Reading the interface between a minibinder and a Bacillus cereus group protein

One arginine stood out on the target. It sat on a helix, offering a positive tip to acidic side chains and a long stem for others to lean against. The target was the group-specific protein of the Bacillus cereus group, possibly a single domain of it, and its partner was a helical minibinder of 86 residues. Nothing was measured in a laboratory: every structure and every effect was computed.

The target sequence: MSLQTTFKRVPIGELKVSSVRDAVIVTQHPWFMSLLKEHHLYFFNAELGAITPMQYLLFYETTKDENGVVNENPRHIAHWGKVKEIIYDVRPVDIIHIPELHSMTNELKYWNEIKTWKMNHIVLLEEIGEFKTPLPLEDSYQARYLVNKTTTFPKLRDANTIDKLYKEE

The starting binder: SRRGMSFVEIVIDLLQEFVARSGDASARADVQDLIDDLKELKGEGAFKPGGEPLSVMQYVHAFVDDVPDEENQDVILDLLREAMNQ

The two are predicted to dock like this:
Amino acid sequence: MSLQTTFKRVPIGELKVSSVRDAVIVTQHPWFMSLLKEHHLYFFNAELGAITPMQYLLFYETTKDENGVVNENPRHIAHWGKVKEIIYDVRPVDIIHIPELHSMTNELKYWNEIKTWKMNHIVLLEEIGEFKTPLPLEDSYQARYLVNKTTTFPKLRDANTIDKLYKEE
Amino acid sequence: SRRGMSFVEIVIDLLQEFVARSGDASARADVQDLIDDLKELKGEGAFKPGGEPLSVMQYVHAFVDDVPDEENQDVILDLLREAMNQ
């Protein structure tokens, strides 16, 4: 068995600010809400390739997931996560070498899901916060177009709706 | 028969099988709309290594929010679940 690790840890605080995106909108389905709140983790499928680092994730809540579970704030961004570190190219066999993941993988519901994955980028979150007023997606806009959109802190500060985060002015 | 297919290819294949066998015109139309979107995004490189991260699951979940008919939402989510089990 090879004991070599291929994963790479990248603390956001060690990067030049100009090389890090301000914030990225990602979808949040109900299964991940528990993972997010309990363990401060987010995952990107590594099959999509390397991801450009970001300082924040903004969690758009879809209505329901493939198991019929519904979100609390459908069609809103109600939560943000401050990124501490991204661990690239993590396979299930690598998890024993990443102590931050152990509390999650000790729970069978998460381990049973994660052990079937090929490779993910793991986002460690320093903090999860809530917007005092969740940002809505207005009915005239389609949710499919906001997925993985980058935004900036000036836009985030001024936005009262999700489309203001990613649409060009 | 799906050996060697990427996840997005598996999803498209299952969606196409549904369209081919379903007698429900409304469901076929909504599923075909998703097929067309996924093929366009795949052709633009959205799901290849080195491109902008765009999770197929993230896209499909957001797409379902745009589908008005709740039964058709469930059809798409069932097919996504099937793809995840391949």

That arginine was R144. At the start, binder D33 and D37 reached it from helix 2, and Y59, F63 and D66 from helix 3. Binder helix 4 lay along the target loop from K64 to N67. A script chose the substitutions, and each variant was built on and compared with the best design so far, the working design.

The first variant carried M84→R in helix 4, which strengthened the predicted association with the target. The methionine had rested against target E66, whereas the arginine formed salt bridges with both E66 and E113. A positive charge apparently suited this acidic patch better than a neutral chain, and R84 entered the working design.

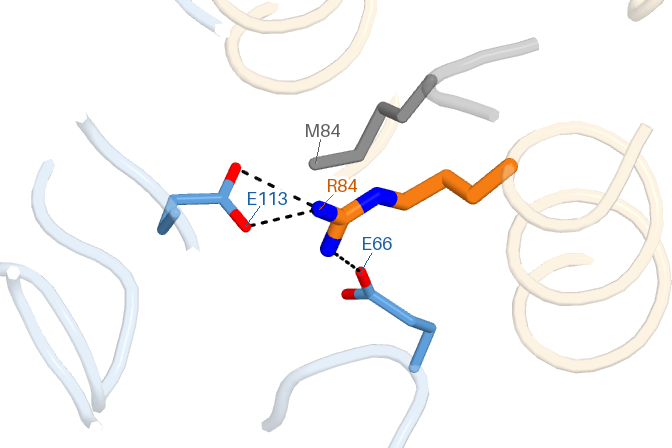
M84→R beside target E66 and E113, with the old side chain gray, the new one orange and target residues blue. Dashes in these pictures mark polar contacts in a single prediction; some don't hold up in repeat predictions, and the text doesn't count them.

D33→E, in helix 2, probably made no difference to predicted binding. In the working design the aspartate no longer held a steady contact, and the longer glutamate reached target R144. That salt bridge may have added little because binder D37 and D66 already paired with the arginine. D33 stayed.

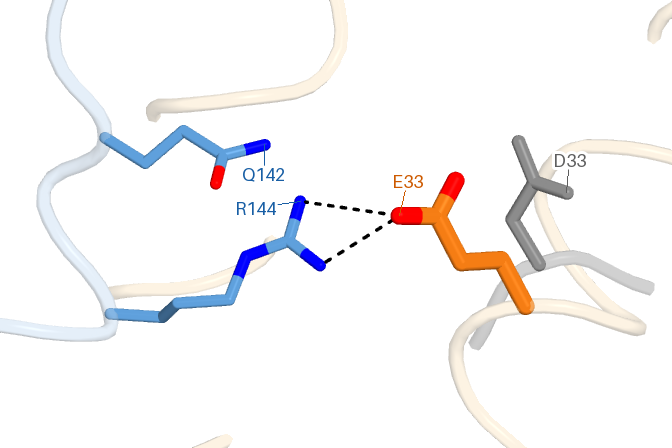
D33→E with target Q142 and R144.

Once H61→Y was introduced in helix 3, the modelled interaction persisted essentially unaltered. Like the histidine, the tyrosine lay against target H29 and T62 and hydrogen-bonded to E66, and it added a hydrogen bond to H29. Either polar ring seemed able to do the job, and the histidine remained.

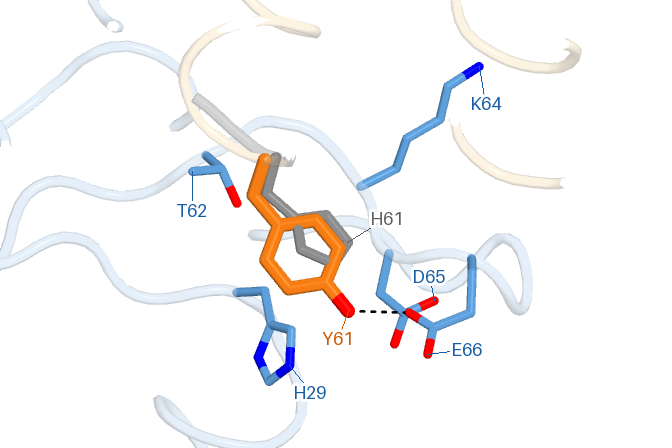
H61→Y among target H29, T62, K64, D65 and E66.

Against the working design, Y59→P with D66→E, both in helix 3, lost heavily on predicted binding. The tyrosine had leaned on target R144, while the aspartate had bridged R75 and R144 and hydrogen-bonded to the backbone of A143 and R144. The variant could not be placed reliably, so its contacts were unknown. Proline may have disrupted the helix, or glutamate may have overshot a tight site. Neither was kept.

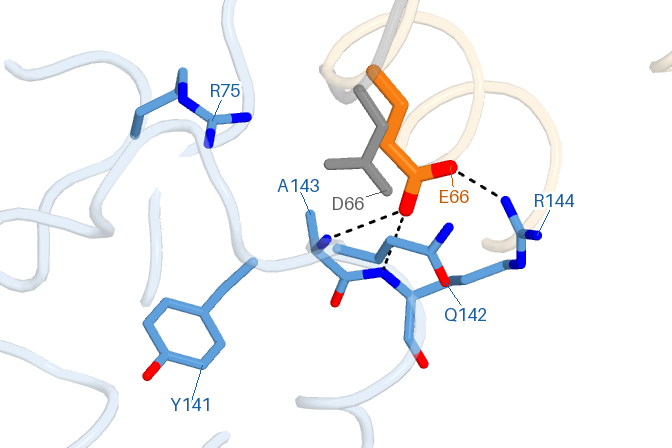
D66→E with target R75 and the stretch from Y141 to R144.

Under D65→Y, also in helix 3, computed affinity went down. The binder's aspartate had hydrogen-bonded to target Y60 and T63, and through its backbone to R75. The tyrosine lay against T63, R75 and A143 but kept none of those bonds. Bulk seemed a poor replacement for a short polar anchor, and the aspartate stayed.

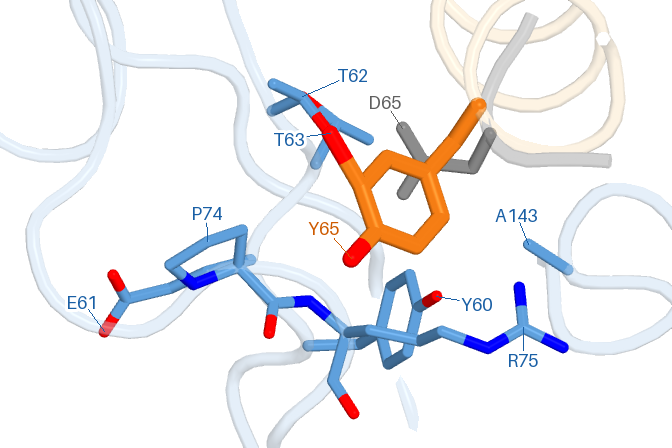
D65→Y near target Y60, T62, T63, R75 and A143.

Per the model, binding after D37→E in helix 2 moved neither up nor down. The glutamate preserved the salt bridge with target R144 and also rested against it. This approach to the arginine evidently tolerated either length of acid, and the working design kept D37.

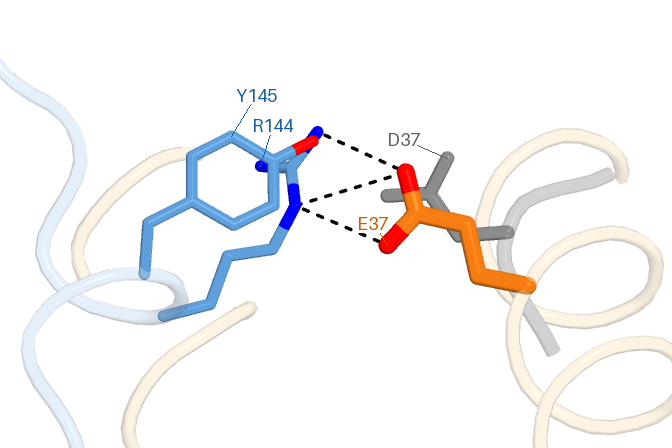
D37→E beside target R144 and Y145.

D66→H in helix 3, together with E70→Q in helix 4, weakened the predicted association. The histidine hydrogen-bonded to the backbone of target Y141 and A143 but gave up the salt bridges to R75 and R144. Position 70 only grazed target K64 before and after. Losing the acid between the arginines was the likelier cause, though it was not tested alone, and both substitutions were dropped.

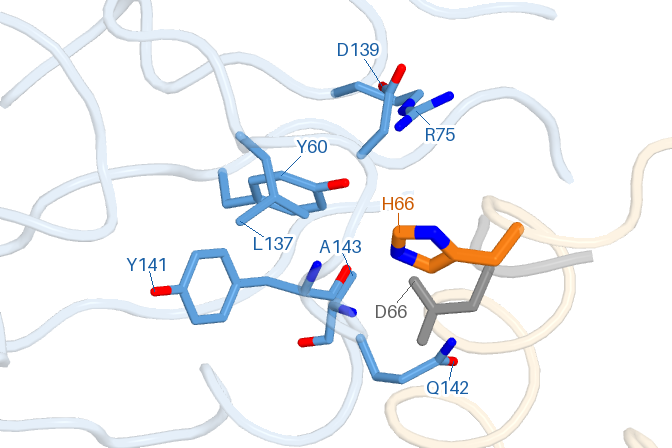
D66→H near target R75, Y141, Q142 and A143.

The combination of D33→E, G50→E and Q58→N probably improved binding, by the model's estimate. Binder E33 again reached target R144. In the loop before helix 3, G50 had merely brushed target E47 and K118, whereas E50 lay against M119 and made a backbone-to-backbone hydrogen bond with it. In helix 3, N58 gave up the glutamine's hydrogen bond to target Y42. Since D33→E had been neutral alone, the loop contact was an attractive explanation, but an unproven one. All three were carried forward.

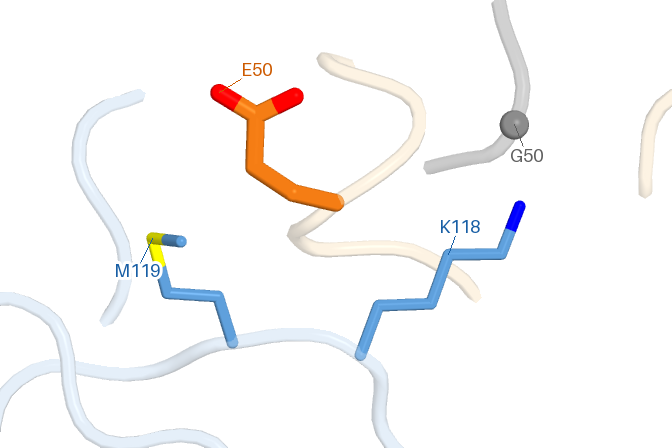
G50→E with target K118 and M119, the old binder laid onto the new pose.

Once F63→L in helix 3 and R81→W in helix 4 were introduced, the modelled interaction weakened sharply. The leucine still touched target R144 and the tryptophan still touched E66. However, binder Y59 and D66 no longer packed against R144, and binder E70 lost a salt bridge to K64. A smaller side chain may have supported the arginine less well, or the acidic loop may have missed a positive neighbor. The pair was discarded.

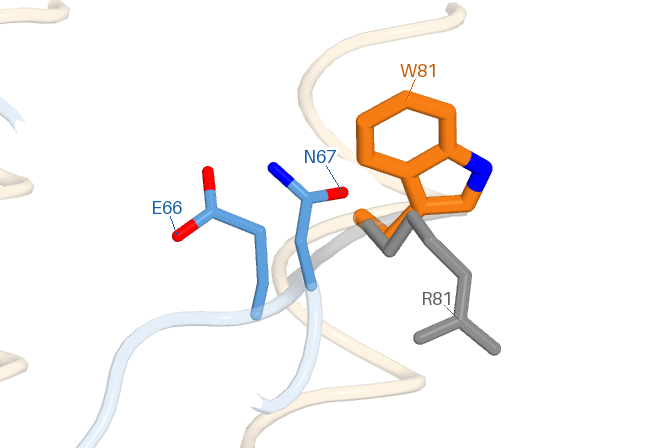
R81→W beside target E66 and N67.

Against the working design, P53→R in helix 3 likely won on predicted binding. The proline had rested on target W117. The arginine formed a salt bridge with E113 and a hydrogen bond with T116, while neighboring binder L54 gained contact with target F43 and F44. Both the new polar contacts and a better-seated leucine could have contributed. R53 was adopted.

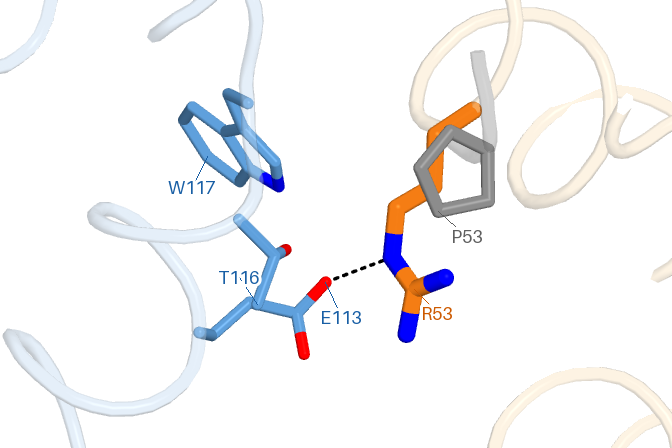
P53→R with target E113, T116 and W117.

Under L15→M in helix 1, computed affinity went down. Neither side chain made steady contact with the target, although binder E50 lost its packing against target M119. An indirect effect through the binder's fold was possible, but the contacts did not explain the result. L15 stayed.

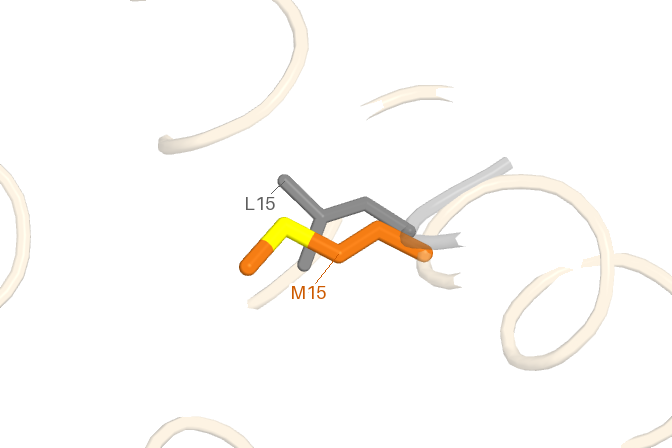
L15→M, with no target residue close enough to be drawn.

Per the model, binding after M57→R and N58→T, both in helix 3, moved upward. The methionine had only skimmed target H29, E66 and E113, whereas the arginine formed salt bridges with both glutamates. Position 58 remained in slight contact with target T27 and F32. The resemblance to M84→R pointed to the arginine, although this variant did not isolate it. Both joined the working design.

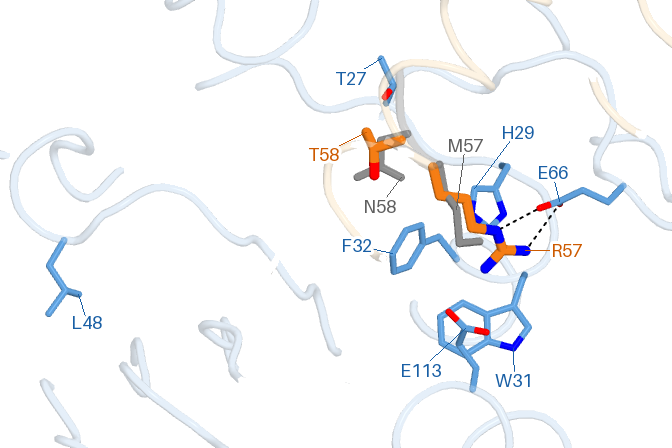
M57→R and N58→T near target T27, H29, F32, E66 and E113.

R53→L and L54→I in helix 3, with L80→Y in helix 4, did not appreciably alter the predicted association. Binder L53 kept contact with target W117 but lost the hydrogen bond to T116. I54 held on to target F32, F43, W117 and N120, though not F44, and Y80 lay against E66 as the leucine had. Binder R57 and R84 each lost a salt bridge while other contacts formed, so gains and losses may have cancelled. None was retained.

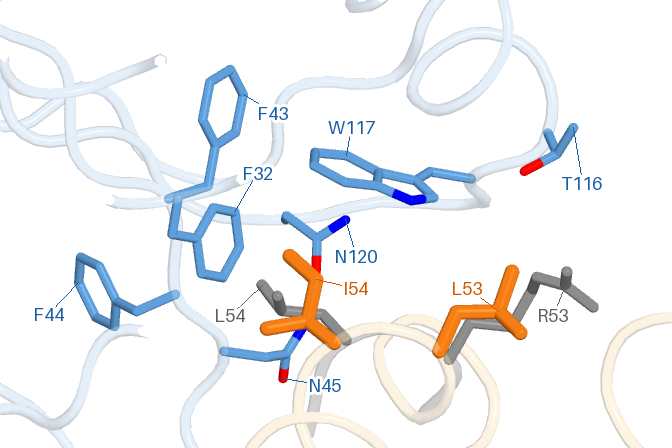
R53→L and L54→I among target F32, F43, F44, T116, W117 and N120.

L54→R, R57→Q and D65→S, all in helix 3, probably impaired predicted binding severely. The leucine had nestled among target aromatic rings, and the arginine left F32 and F44, hydrogen-bonding instead to N120 and the backbone of F43. The glutamine traded the salt bridges to target E66 and E113 for a hydrogen bond to E66. The serine kept only the backbone bond to target R75. With hydrophobic, ionic and polar anchors disturbed together, the loss could not be apportioned, and all were dropped.

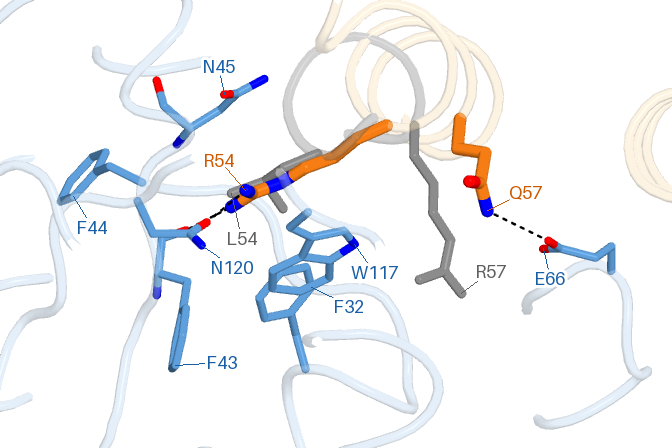
L54→R and R57→Q near target F32, F43, F44, E66, W117 and N120.

Once K48→R in the binder loop and F63→Y in helix 3 were introduced, the modelled interaction persisted much as before. The arginine exchanged the lysine's salt bridge to target E47 for hydrogen bonds to H121 and the backbone of A46. The tyrosine leaned on target R144 just as the phenylalanine had. These conservative changes seemed tolerated together, but were not kept.

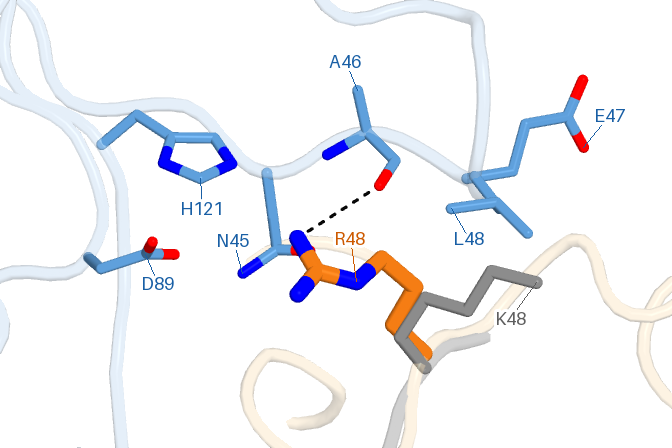
K48→R with target A46, E47 and H121.

Against the working design, D37→L, P49→L and L80→M likely lost on predicted binding. In helix 2, L37 touched target R144 but could not form a salt bridge. In the loop, L49 reached target N45 and A46, where the proline had only brushed K118, and adjacent binder E50 lost its hold on M119. In helix 4, M80 drew back from target E66. Any of these could have cost more than the new packing returned, and the variant was set aside.

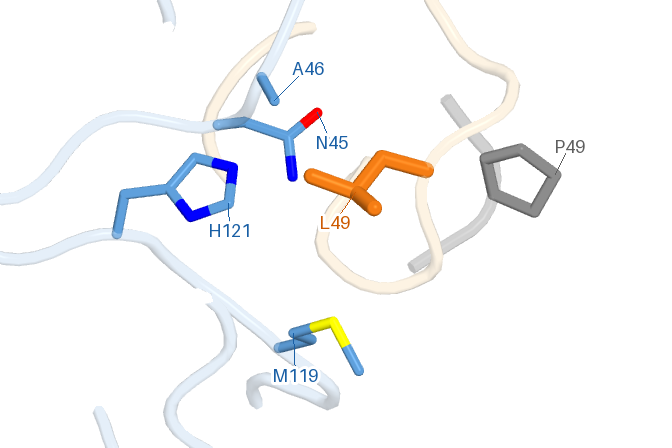
P49→L near target N45, A46, M119 and H121, the old binder laid onto the new pose.

Under E50→L, in the same loop, computed affinity went down steeply. The leucine lay against target K118 and M119, but the backbone hydrogen bond to M119 disappeared. Since leucine has the same backbone groups, the glutamate may have helped position the loop, perhaps aided by the charge of nearby target K118. E50 stayed.

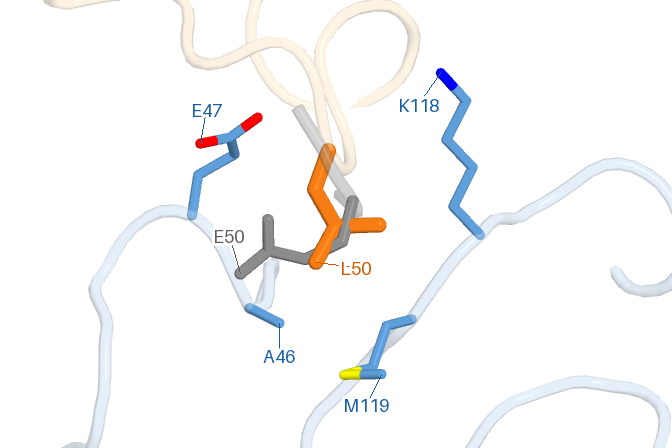
E50→L with target A46, E47, K118 and M119.

Per the model, binding after S55→D in helix 3 moved far downward. The serine had scarcely met target N45, while the aspartate hydrogen-bonded to it and pressed against target L48. The binder shifted, and its E50 let go of M119 while its R53 lost the bond to T116. A larger, charged side chain near target E47 may have forced that move, so one new bond came at the expense of established ones. The serine remained.

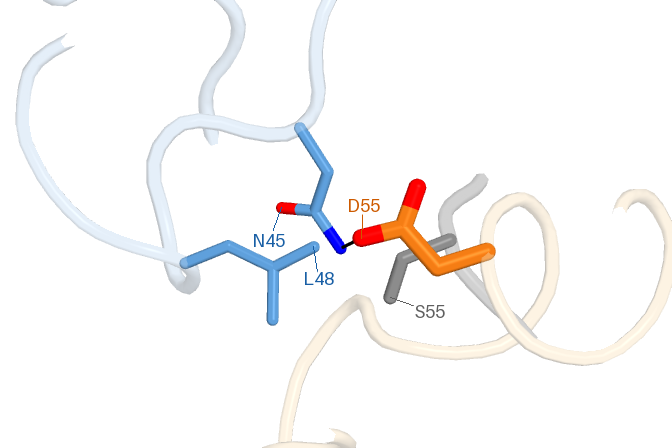
S55→D beside target N45 and L48.

The best design overall was therefore the one that gained M57→R and N58→T. It differed from the start by D33→E, G50→E, P53→R, M57→R, Q58→T and M84→R, and its predicted binding was far better, with a confidently modelled interface.

The final binder: SRRGMSFVEIVIDLLQEFVARSGDASARADVQELIDDLKELKGEGAFKPEGERLSVRTYVHAFVDDVPDEENQDVILDLLREARNQ

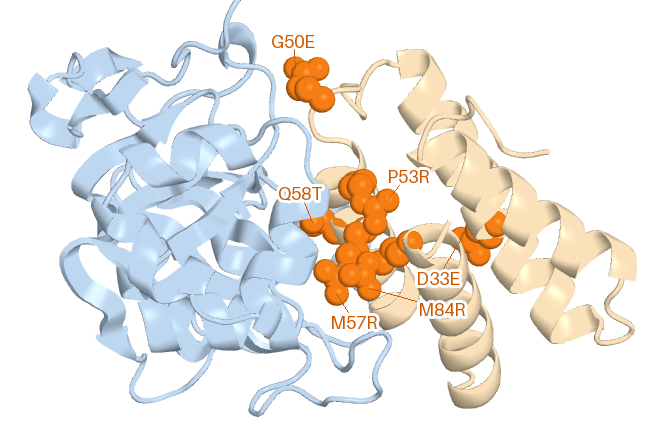
The whole final complex, with the target pale blue, the binder pale orange and side chains that differ from the start as orange spheres.

What did this target want from a binder? At its basic end, the predictions favored aspartate at binder 66 between target R75 and R144, and aspartate at 65 bonding to target Y60 and T63. Around R144 they were consistent with an acid of either length at binder 37 and aromatic rings at 59 and 63, although those rings were changed only alongside other residues. At the acidic patch of target E66 and E113, they favored arginine at binder 84 and, with less direct evidence, at 57. Arginine also beat proline at 53, beside target T116 and W117.

Nearby, the predictions favored a branched hydrophobic side chain at binder 54 among target F32, F43 and W117, glutamate at 50 with its backbone paired to target M119, and the small serine at 55. They argued against tyrosine at binder 65, leucine at 50, aspartate at 55 and even methionine at 15, away from the interface. Combinations that replaced binder D66, paired leucine at 63 with tryptophan at 81, or put a charge at 54 also fared poorly. Throughout, an added contact was no guarantee of better predicted binding, particularly when it displaced an existing anchor.